The target was a YHS domain-containing protein from the PVC group, possibly a single domain of it: MKKRLLIGMMMIAATAVFAEPQTTCPVMKGNKVNPKLYVDADGYRIYVCCGGCKKTIKADPKKYIEQMKAEGVELEKAPETKGDNTSAEKE

The starting binder was an antibody Fv with heavy and light chains: VH: EVQLVESGGGLIQPGGSLRLSCAASGFTFSDHDMSWVRQAPGKGLEWVSVIFVGGTAYYADSVKGRFTISRDNSKNTLYLQMSSLRAEDTAVYYCARLSVDERGYWGQGTMVTVSS VL: DIQMTQSPFTLSASVGDRVTITCRASQSILNNLNWYQQKPGKAPKLLIYAANKLVSGVPSRFSGSESGTDFTLTISSLQPEDFATYYCQQMWDFPWTFGQGTKVEIK

A model of the two together, with the target as the first chain:
């Protein structure tokens, strides 16, 4: 009798590498995020559901980042800044 | 089914204090922001306050410094502590789960009358 | 504060009429606009969220639309149970303001 164990569990862990938008607003937690509304702070992109939520996060981004991490939210990295774009490459 | 049941309304003199309560059931209370909205007799709706899941609260300017919103997640209960009450605070006070999506719900309200 | 200017204040209509209520925001609120129905002695009931999305169980004669900062609630064929007061509400920024309301009355 052969038991094929646990390779599937390793594959599930590998899929967690992929960056995904969070599903709910960290300020208004009962509300789904609007994928067009976000704050980039401390290297992370934090999605929200309203302008008041953007203001709230901007006032104390570390608080919300720490809260989201403590809740097990996988935070998306903010895009790289364009400050060193030498532009000659693919355009 | 979602239920929100307010209590604690009544007749009070100006300058008095009153605490409203809202008992919540039919949903995971600790996962939702909660609001108070009031309606003076024959008038429109006025948002009063919200408390977020994380505990941050906002208030309308008309009540700031006089009203305090709080919650007890172990009792599934929302509170509004009102002090320095004025005649213009006379209203039906609704407990509400306000939302930017379809999950908005309201209680039936409790009447607060501030009169000499 | 974001002002929500609702019109008309009062609207007289007959059963079967097409009813249109407008709400204008004093600044951009994207689609963070709710419509509520309130009957006398009752709490408001959410009809439409995100400007144009119908809450489950709300009749399809209700619809919402937006153009910039102008928002519209339409009842395509008014029914007896639709005589009520209607409110818009923005949830873009604090304080979360309501329009003044539109009372739809029997003509």
């Amino acid at each position: 009798m052969k038991k094929r164990l646990l390779i599937g569990m390793m594959m599930i862990a590998a899929t967690a590498v992929f960056a995904e938008p969070q599903t709910t607003c960290p300020v208004m937690k009962g509300n789904k995020v609007n994928p067009k509304l976000y704050v980039d702070a401390d290297g992370y992109r934090i999605y929200v559901c309203c302008g008041g939520c953007k203001k709230t996060i901007k006032a104390d981004p570390k608080k919300y980042i720490e809260q989201m991490k403590a809740e097990g939210v996988e935070l998306e990295k903010a895009p790289e800044t364009k400050g060193d774009n030498t532009s000659a490459e693919k355009e | 089914e979602v239920q929100l049941v307010e209590s604690g309304g009544g007749l009070i003199q100006p300058g008095g204090s009153l605490r409203l309560s809202c008992a919540a059931s039919g949903f995971t209370f600790s996962d939702h922001d909660m609001s108070w909205v009031r309606q003076a007799p024959g008038k429109g709706l006025e948002w009063v306050s919200v408390i977020f899941v994380g505990g941050t609260a906002y208030y309308a300017d008309s009540v700031k410094g006089r009203f305090t919103i709080s919650r007890d997640n172990s009792k599934n209960t929302l509170y509004l502590q009102m002090s320095s009450l004025r005649a213009e605070d006379t209203a039906v006070y609704y407990c509400a789960r306000l939302s930017v999506d379809e999950r908005g719900y309201w209680g039936q309200g409790t009447m607060v009358t501030v009169s000499s | 504060d974001i002002q929500m200017t609702q019109s008309p204040f009062t609207l007289s209509a007959s059963v079967g009429d097409r009813v249109t209520i407008t709400c204008r925001a004093s600044q951009s609120i994207l689609n963070n606009l709710n419509w509520y129905q309130q009957k006398p002695g009752k709490a408001p009931k959410l009809l439409i969220y995100a400007a144009n999305k119908l809450v489950s169980g709300v009749p399809s004669r209700f619809s919402g639309s937006e153009s910039g900062t102008d928002f519209t609630l339409t009842i395509s064929s008014l029914q007896p149970e639709d005589f009520a007061t209607y409110y818009c509400q923005q949830m873009w920024d604090f304080p979360w303001t309501f329009g003044q309301g539109t009372k739809v009355e029997i003509k």

The site comprised target loop residues Val27 to Asn31, Asn34, Leu37, Cys49 and Cys50, together with helical residues Gly51 to Cys53, Lys55, Thr56, Lys63, Tyr64 and Gln67. Numbering runs sequentially along each chain, without an antibody numbering scheme. All structures and binding effects described here were computed, not measured.

The first round introduced light p.Asp93Thr in CDR-L3, where the aspartate formed a salt bridge with target Lys55. The predicted outcome was no real change in binding, and the starting design was retained. The antibody adopted a different pose, with the threonine only grazing target Lys29, so the result said little about the value of the salt bridge.

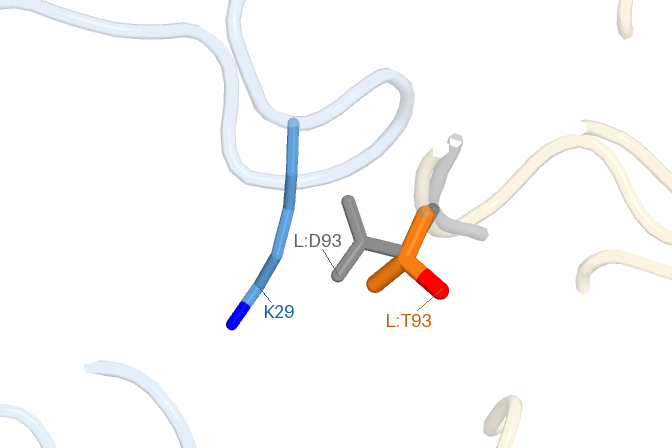
Light p.Asp93Thr near target Lys29, with the old binder laid onto the new pose; in close-ups, old side chains are gray, new ones orange and target residues blue. Dashes in these pictures mark polar contacts in a single prediction; the description keeps to bonds found in a majority of the models.

Heavy p.Phe52Trp, in CDR-H2, enlarged a ring that lay against target Val27 and Met28. The prediction was that binding went down. No reliable pose emerged, and the indole may have been too bulky for this hydrophobic patch.

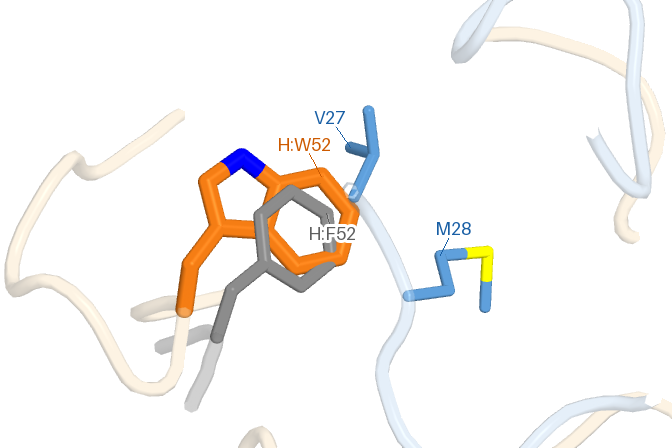
Heavy p.Phe52Trp with target Val27 and Met28.

Next, heavy p.Val53Thr altered the neighbouring residue, which rested on target Lys29. Its modelled effect was to reduce binding. The complex could not be placed with confidence. Since threonine resembles valine in shape, its hydroxyl may have been unwelcome beside the lysine's hydrocarbon stem.

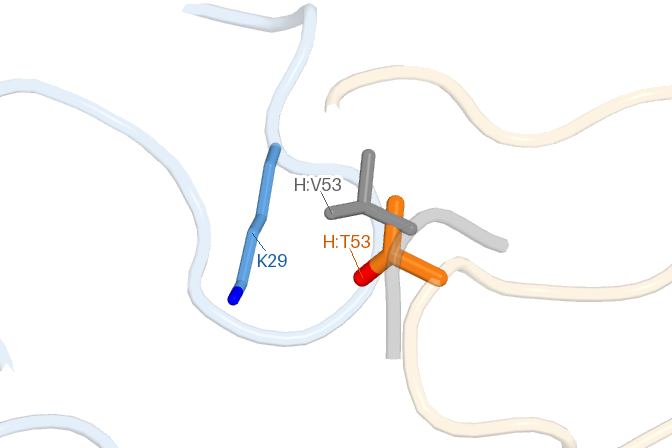
Heavy p.Val53Thr with target Lys29.

In CDR-H3, heavy p.Arg103Leu replaced an arginine hydrogen-bonded to the backbone of target Gly30. Swapped into the best design so far, it severely impaired predicted binding. The pose became uncertain, plausibly because leucine has neither the reach nor the donor groups to engage that backbone.

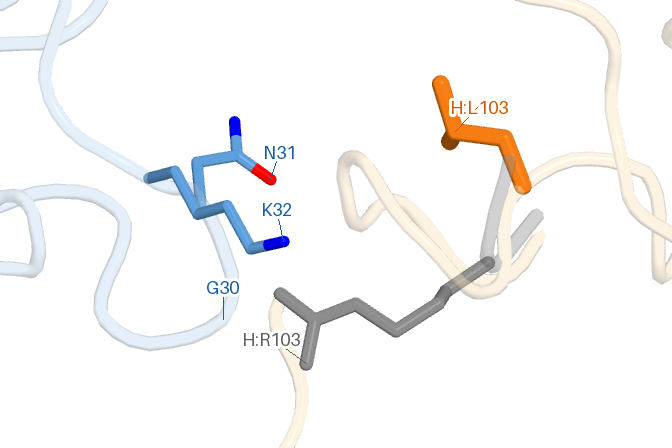
Heavy p.Arg103Leu with target Gly30, Asn31 and Lys32.

The fifth round paired heavy p.Gly54Pro with heavy p.Asp101Leu. The glycine had no stable target contact, while the aspartate brushed target Gly30, Asn31 and Lys32. Binding was expected to decrease, and no dependable pose was found. Proline might have strained CDR-H2, or leucine might have suited the polar surroundings poorly, but the two effects could not be separated.

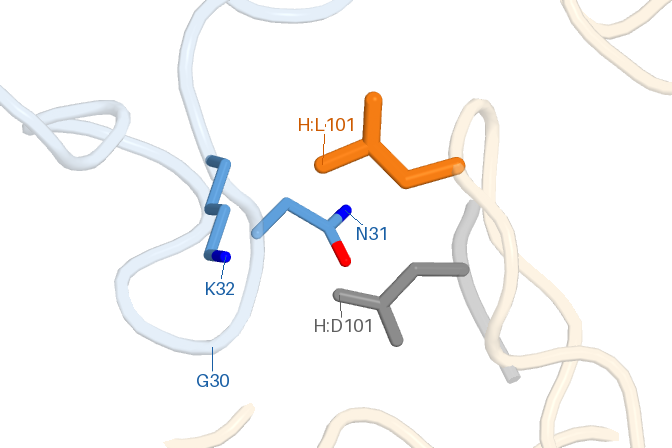
Heavy p.Asp101Leu with target Gly30, Asn31 and Lys32.

Light p.Asn32Tyr changed a CDR-L1 residue hydrogen-bonded to the backbone of target Cys49. This mutation was classed as enhancing predicted affinity and was carried forward. Tyrosine preserved that bond, added another to target Asn34, and laid its ring against target Cys49 and Cys50. The combination of packing and polar contact apparently outweighed the loss of packing between light Leu30 and target Leu37.

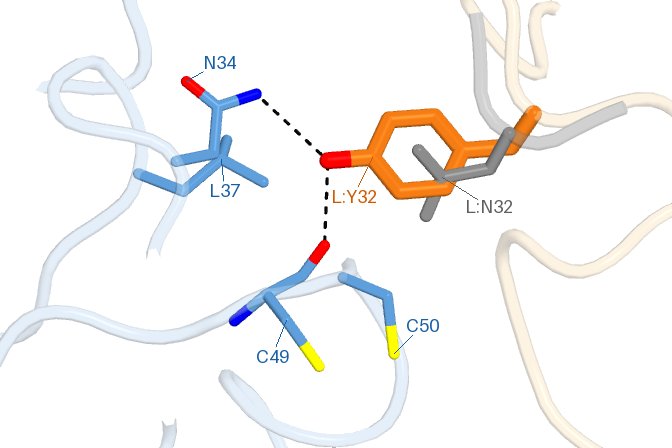
Light p.Asn32Tyr with target Asn34, Leu37, Cys49 and Cys50.

On this background, light p.Asp93Ser removed the aspartate that both leaned on target Lys55 and paired with its charge. The outcome was a large loss of predicted binding, with no trustworthy pose. The salt bridge probably helped to hold this orientation, which would also fit the shifted pose seen with threonine, although the contacts did not explain why serine fared so much worse.

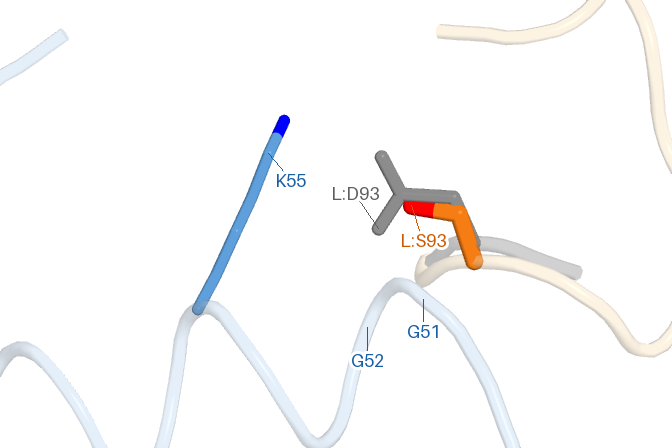
Light p.Asp93Ser with target Gly51, Gly52 and Lys55.

The eighth round combined heavy p.Asp101Leu with light p.Tyr32Ala. The aspartate skimmed target Gly30 and Asn31, whereas the tyrosine engaged target Asn34, Cys49 and Cys50. Predicted binding was sharply down, and the pose was unresolved. Alanine could reproduce neither the ring's packing nor the hydroxyl's bonding, but the leucine, never tested alone, may also have contributed.

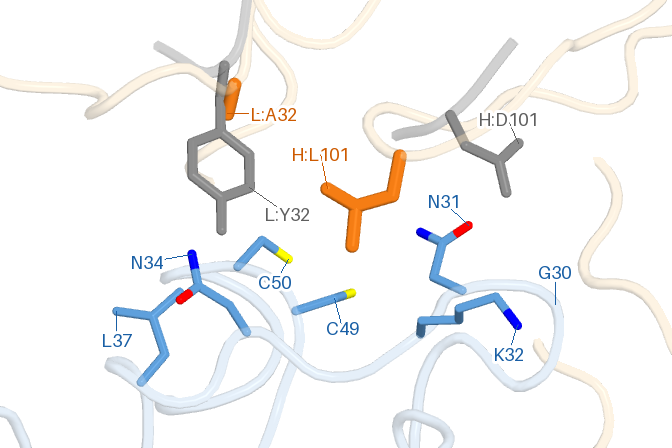
Light p.Tyr32Ala and heavy p.Asp101Leu with target Gly30 to Lys32, Asn34, Leu37, Cys49 and Cys50.

Heavy p.Val100Leu lengthened a CDR-H3 residue that packed against target Asn31 and made a backbone hydrogen bond to it. Its computed effect was to improve binding, and the variant became the best design so far. Leucine contacted both target Asn31 and Cys49, suggesting that it filled the space between them more fully. The backbone bond was not seen in this model, but heavy Thr56 gained a hydrogen bond to target Tyr64.

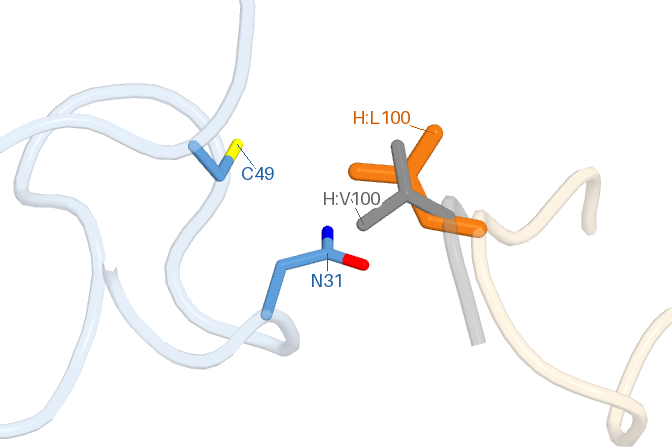
Heavy p.Val100Leu with target Asn31 and Cys49.

Heavy p.Gly54Asp then placed a charge at a CDR-H2 position that had no lasting target contact. Introduced into the best design so far, it impaired modelled binding. The aspartate formed a salt bridge with target Lys63, while heavy Thr56 lost its bond to target Tyr64. An exposed ion pair may have been insufficient to repay that loss and the cost of desolvation.

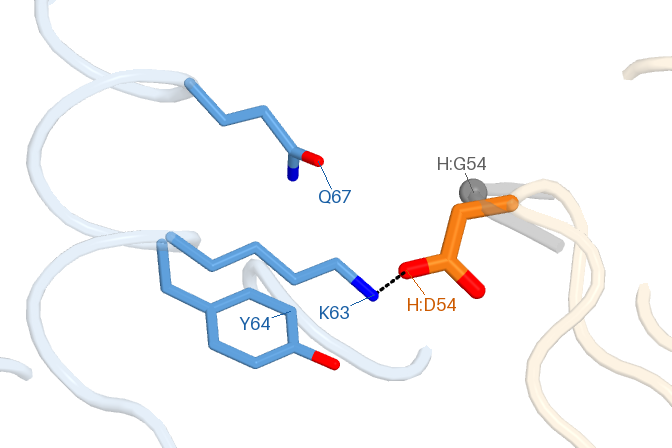
Heavy p.Gly54Asp with target Lys63, Tyr64 and Gln67.

In the eleventh round, heavy p.Ser99Leu replaced a serine that by then made only slight contact with target Asn31. Binding was expected to fall relative to the best design so far. Leucine made no closer contact, heavy Leu100 lost its packing on target Asn31, and heavy Thr56 lost its bonds to target Lys63 and Tyr64. The added bulk seemed to have unsettled the surrounding interface.

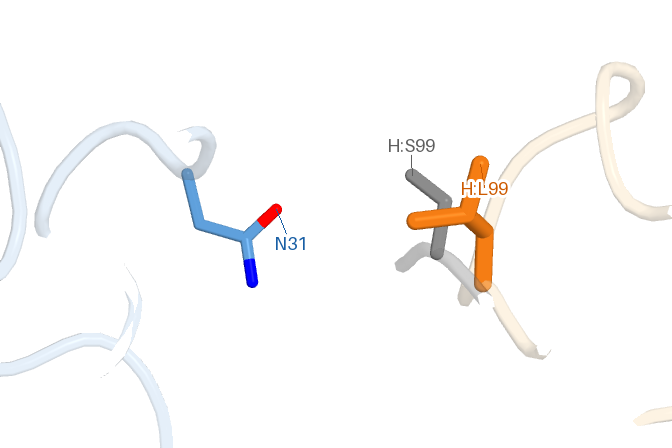
Heavy p.Ser99Leu with target Asn31.

Heavy p.Phe52His and heavy p.Ser99Thr were tested together, altering the ring on target Val27 and Met28 and the serine at the margin of target Asn31. The pair was classed as reducing predicted affinity. Histidine kept the same partners, while threonine had no consistent target contact. A more polar ring or a branched residue in CDR-H3 could each have been responsible.

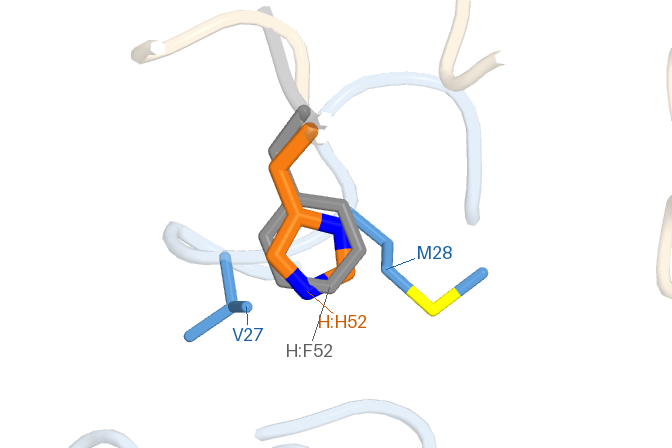
Heavy p.Phe52His with target Val27 and Met28.

Light p.Tyr32Trp exchanged the ring that lay on target Cys49 and Cys50 and hydrogen-bonded to target Asn34 and the Cys49 backbone. The outcome was a loss of predicted binding. Tryptophan retained the cysteine contacts but not the bond to target Asn34, suggesting that tyrosine's advantage depended on its hydroxyl as well as its ring.

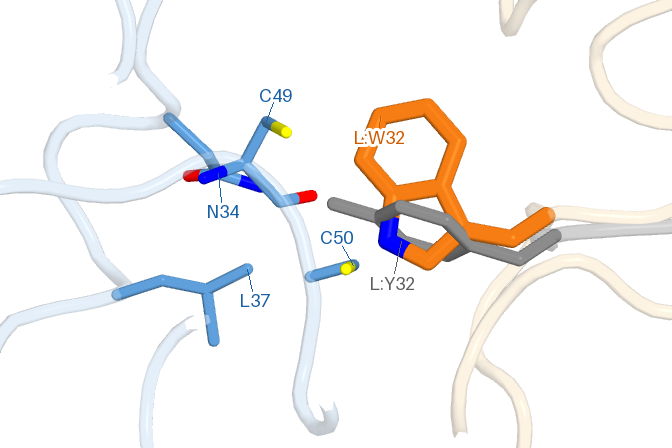
Light p.Tyr32Trp with target Asn34, Leu37, Cys49 and Cys50.

The fourteenth round combined heavy p.Gly54Asp with light p.Trp96Phe. The glycine had no regular target partner, and the CDR-L3 tryptophan lay against target Met28. Predicted binding was up, and both mutations were carried forward. The aspartate paired with target Lys63 and also hydrogen-bonded to target Gln67, although heavy Thr56 again lost its bond to target Tyr64. Phenylalanine stayed on target Met28, while light Phe94 gained packing on that methionine and light Asp93 on target Gly52.

Because the aspartate alone had been unfavourable on the same background, the light mutation evidently made the difference, perhaps by letting CDR-L3 settle closer. Whether it needed the aspartate was not tested.

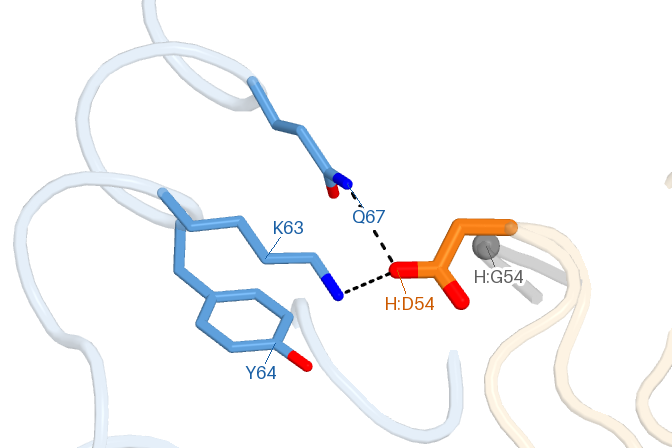
Heavy p.Gly54Asp with target Lys63, Tyr64 and Gln67.

Heavy p.Val53Ala shortened the side chain resting on target Lys29. It did essentially nothing to predicted binding, and valine was retained. Alanine made only glancing contact with the lysine, so this packing appeared dispensable, and the earlier threonine result more likely reflected added polarity.

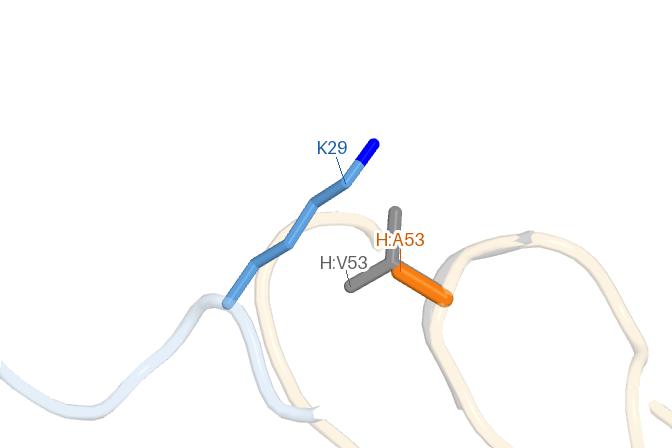
Heavy p.Val53Ala with target Lys29.

The best design overall carried heavy p.Gly54Asp and p.Val100Leu with light p.Asn32Tyr and p.Trp96Phe. It was predicted to bind far better than the starting antibody, with moderate confidence in the modelled interface.

Its sequence was: VH: EVQLVESGGGLIQPGGSLRLSCAASGFTFSDHDMSWVRQAPGKGLEWVSVIFVDGTAYYADSVKGRFTISRDNSKNTLYLQMSSLRAEDTAVYYCARLSLDERGYWGQGTMVTVSS VL: DIQMTQSPFTLSASVGDRVTITCRASQSILNYLNWYQQKPGKAPKLLIYAANKLVSGVPSRFSGSESGTDFTLTISSLQPEDFATYYCQQMWDFPFTFGQGTKVEIK

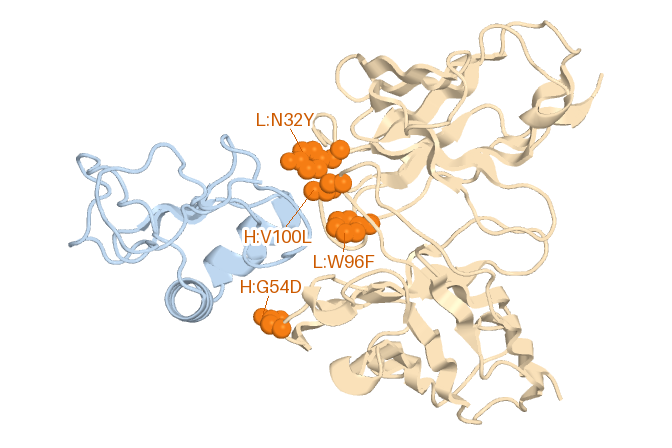
The final complex, with the target in pale blue, the binder in pale orange and side chains differing from the start as orange spheres.

Taken together, the predictions favoured closely fitted hydrophobic side chains supported by specific polar contacts. Around target Val27 and Met28, they favoured phenylalanine at heavy position 52 and, in the combination tested, at light position 96. Near target Cys49, they preferred leucine at heavy position 100 and tyrosine at light position 32, whose hydroxyl could reach target Asn34. Light Trp92, never varied, covered target Leu37, Cys50 and Gly51 and bonded backbone to backbone with target Gly51 and Gly52.

The predictions also supported keeping light Asp93 opposite target Lys55 and keeping heavy Arg103, although the arginine's initial bond to target Gly30 was not among the final contacts. Heavy Asp54, facing target Lys63 and Gln67, was favoured only alongside light Phe96. Heavy position 53 accepted valine or alanine, both small and nonpolar. The changes disfavoured were tryptophan at heavy position 52 or light position 32, threonine at heavy position 53, and added bulk at heavy position 99.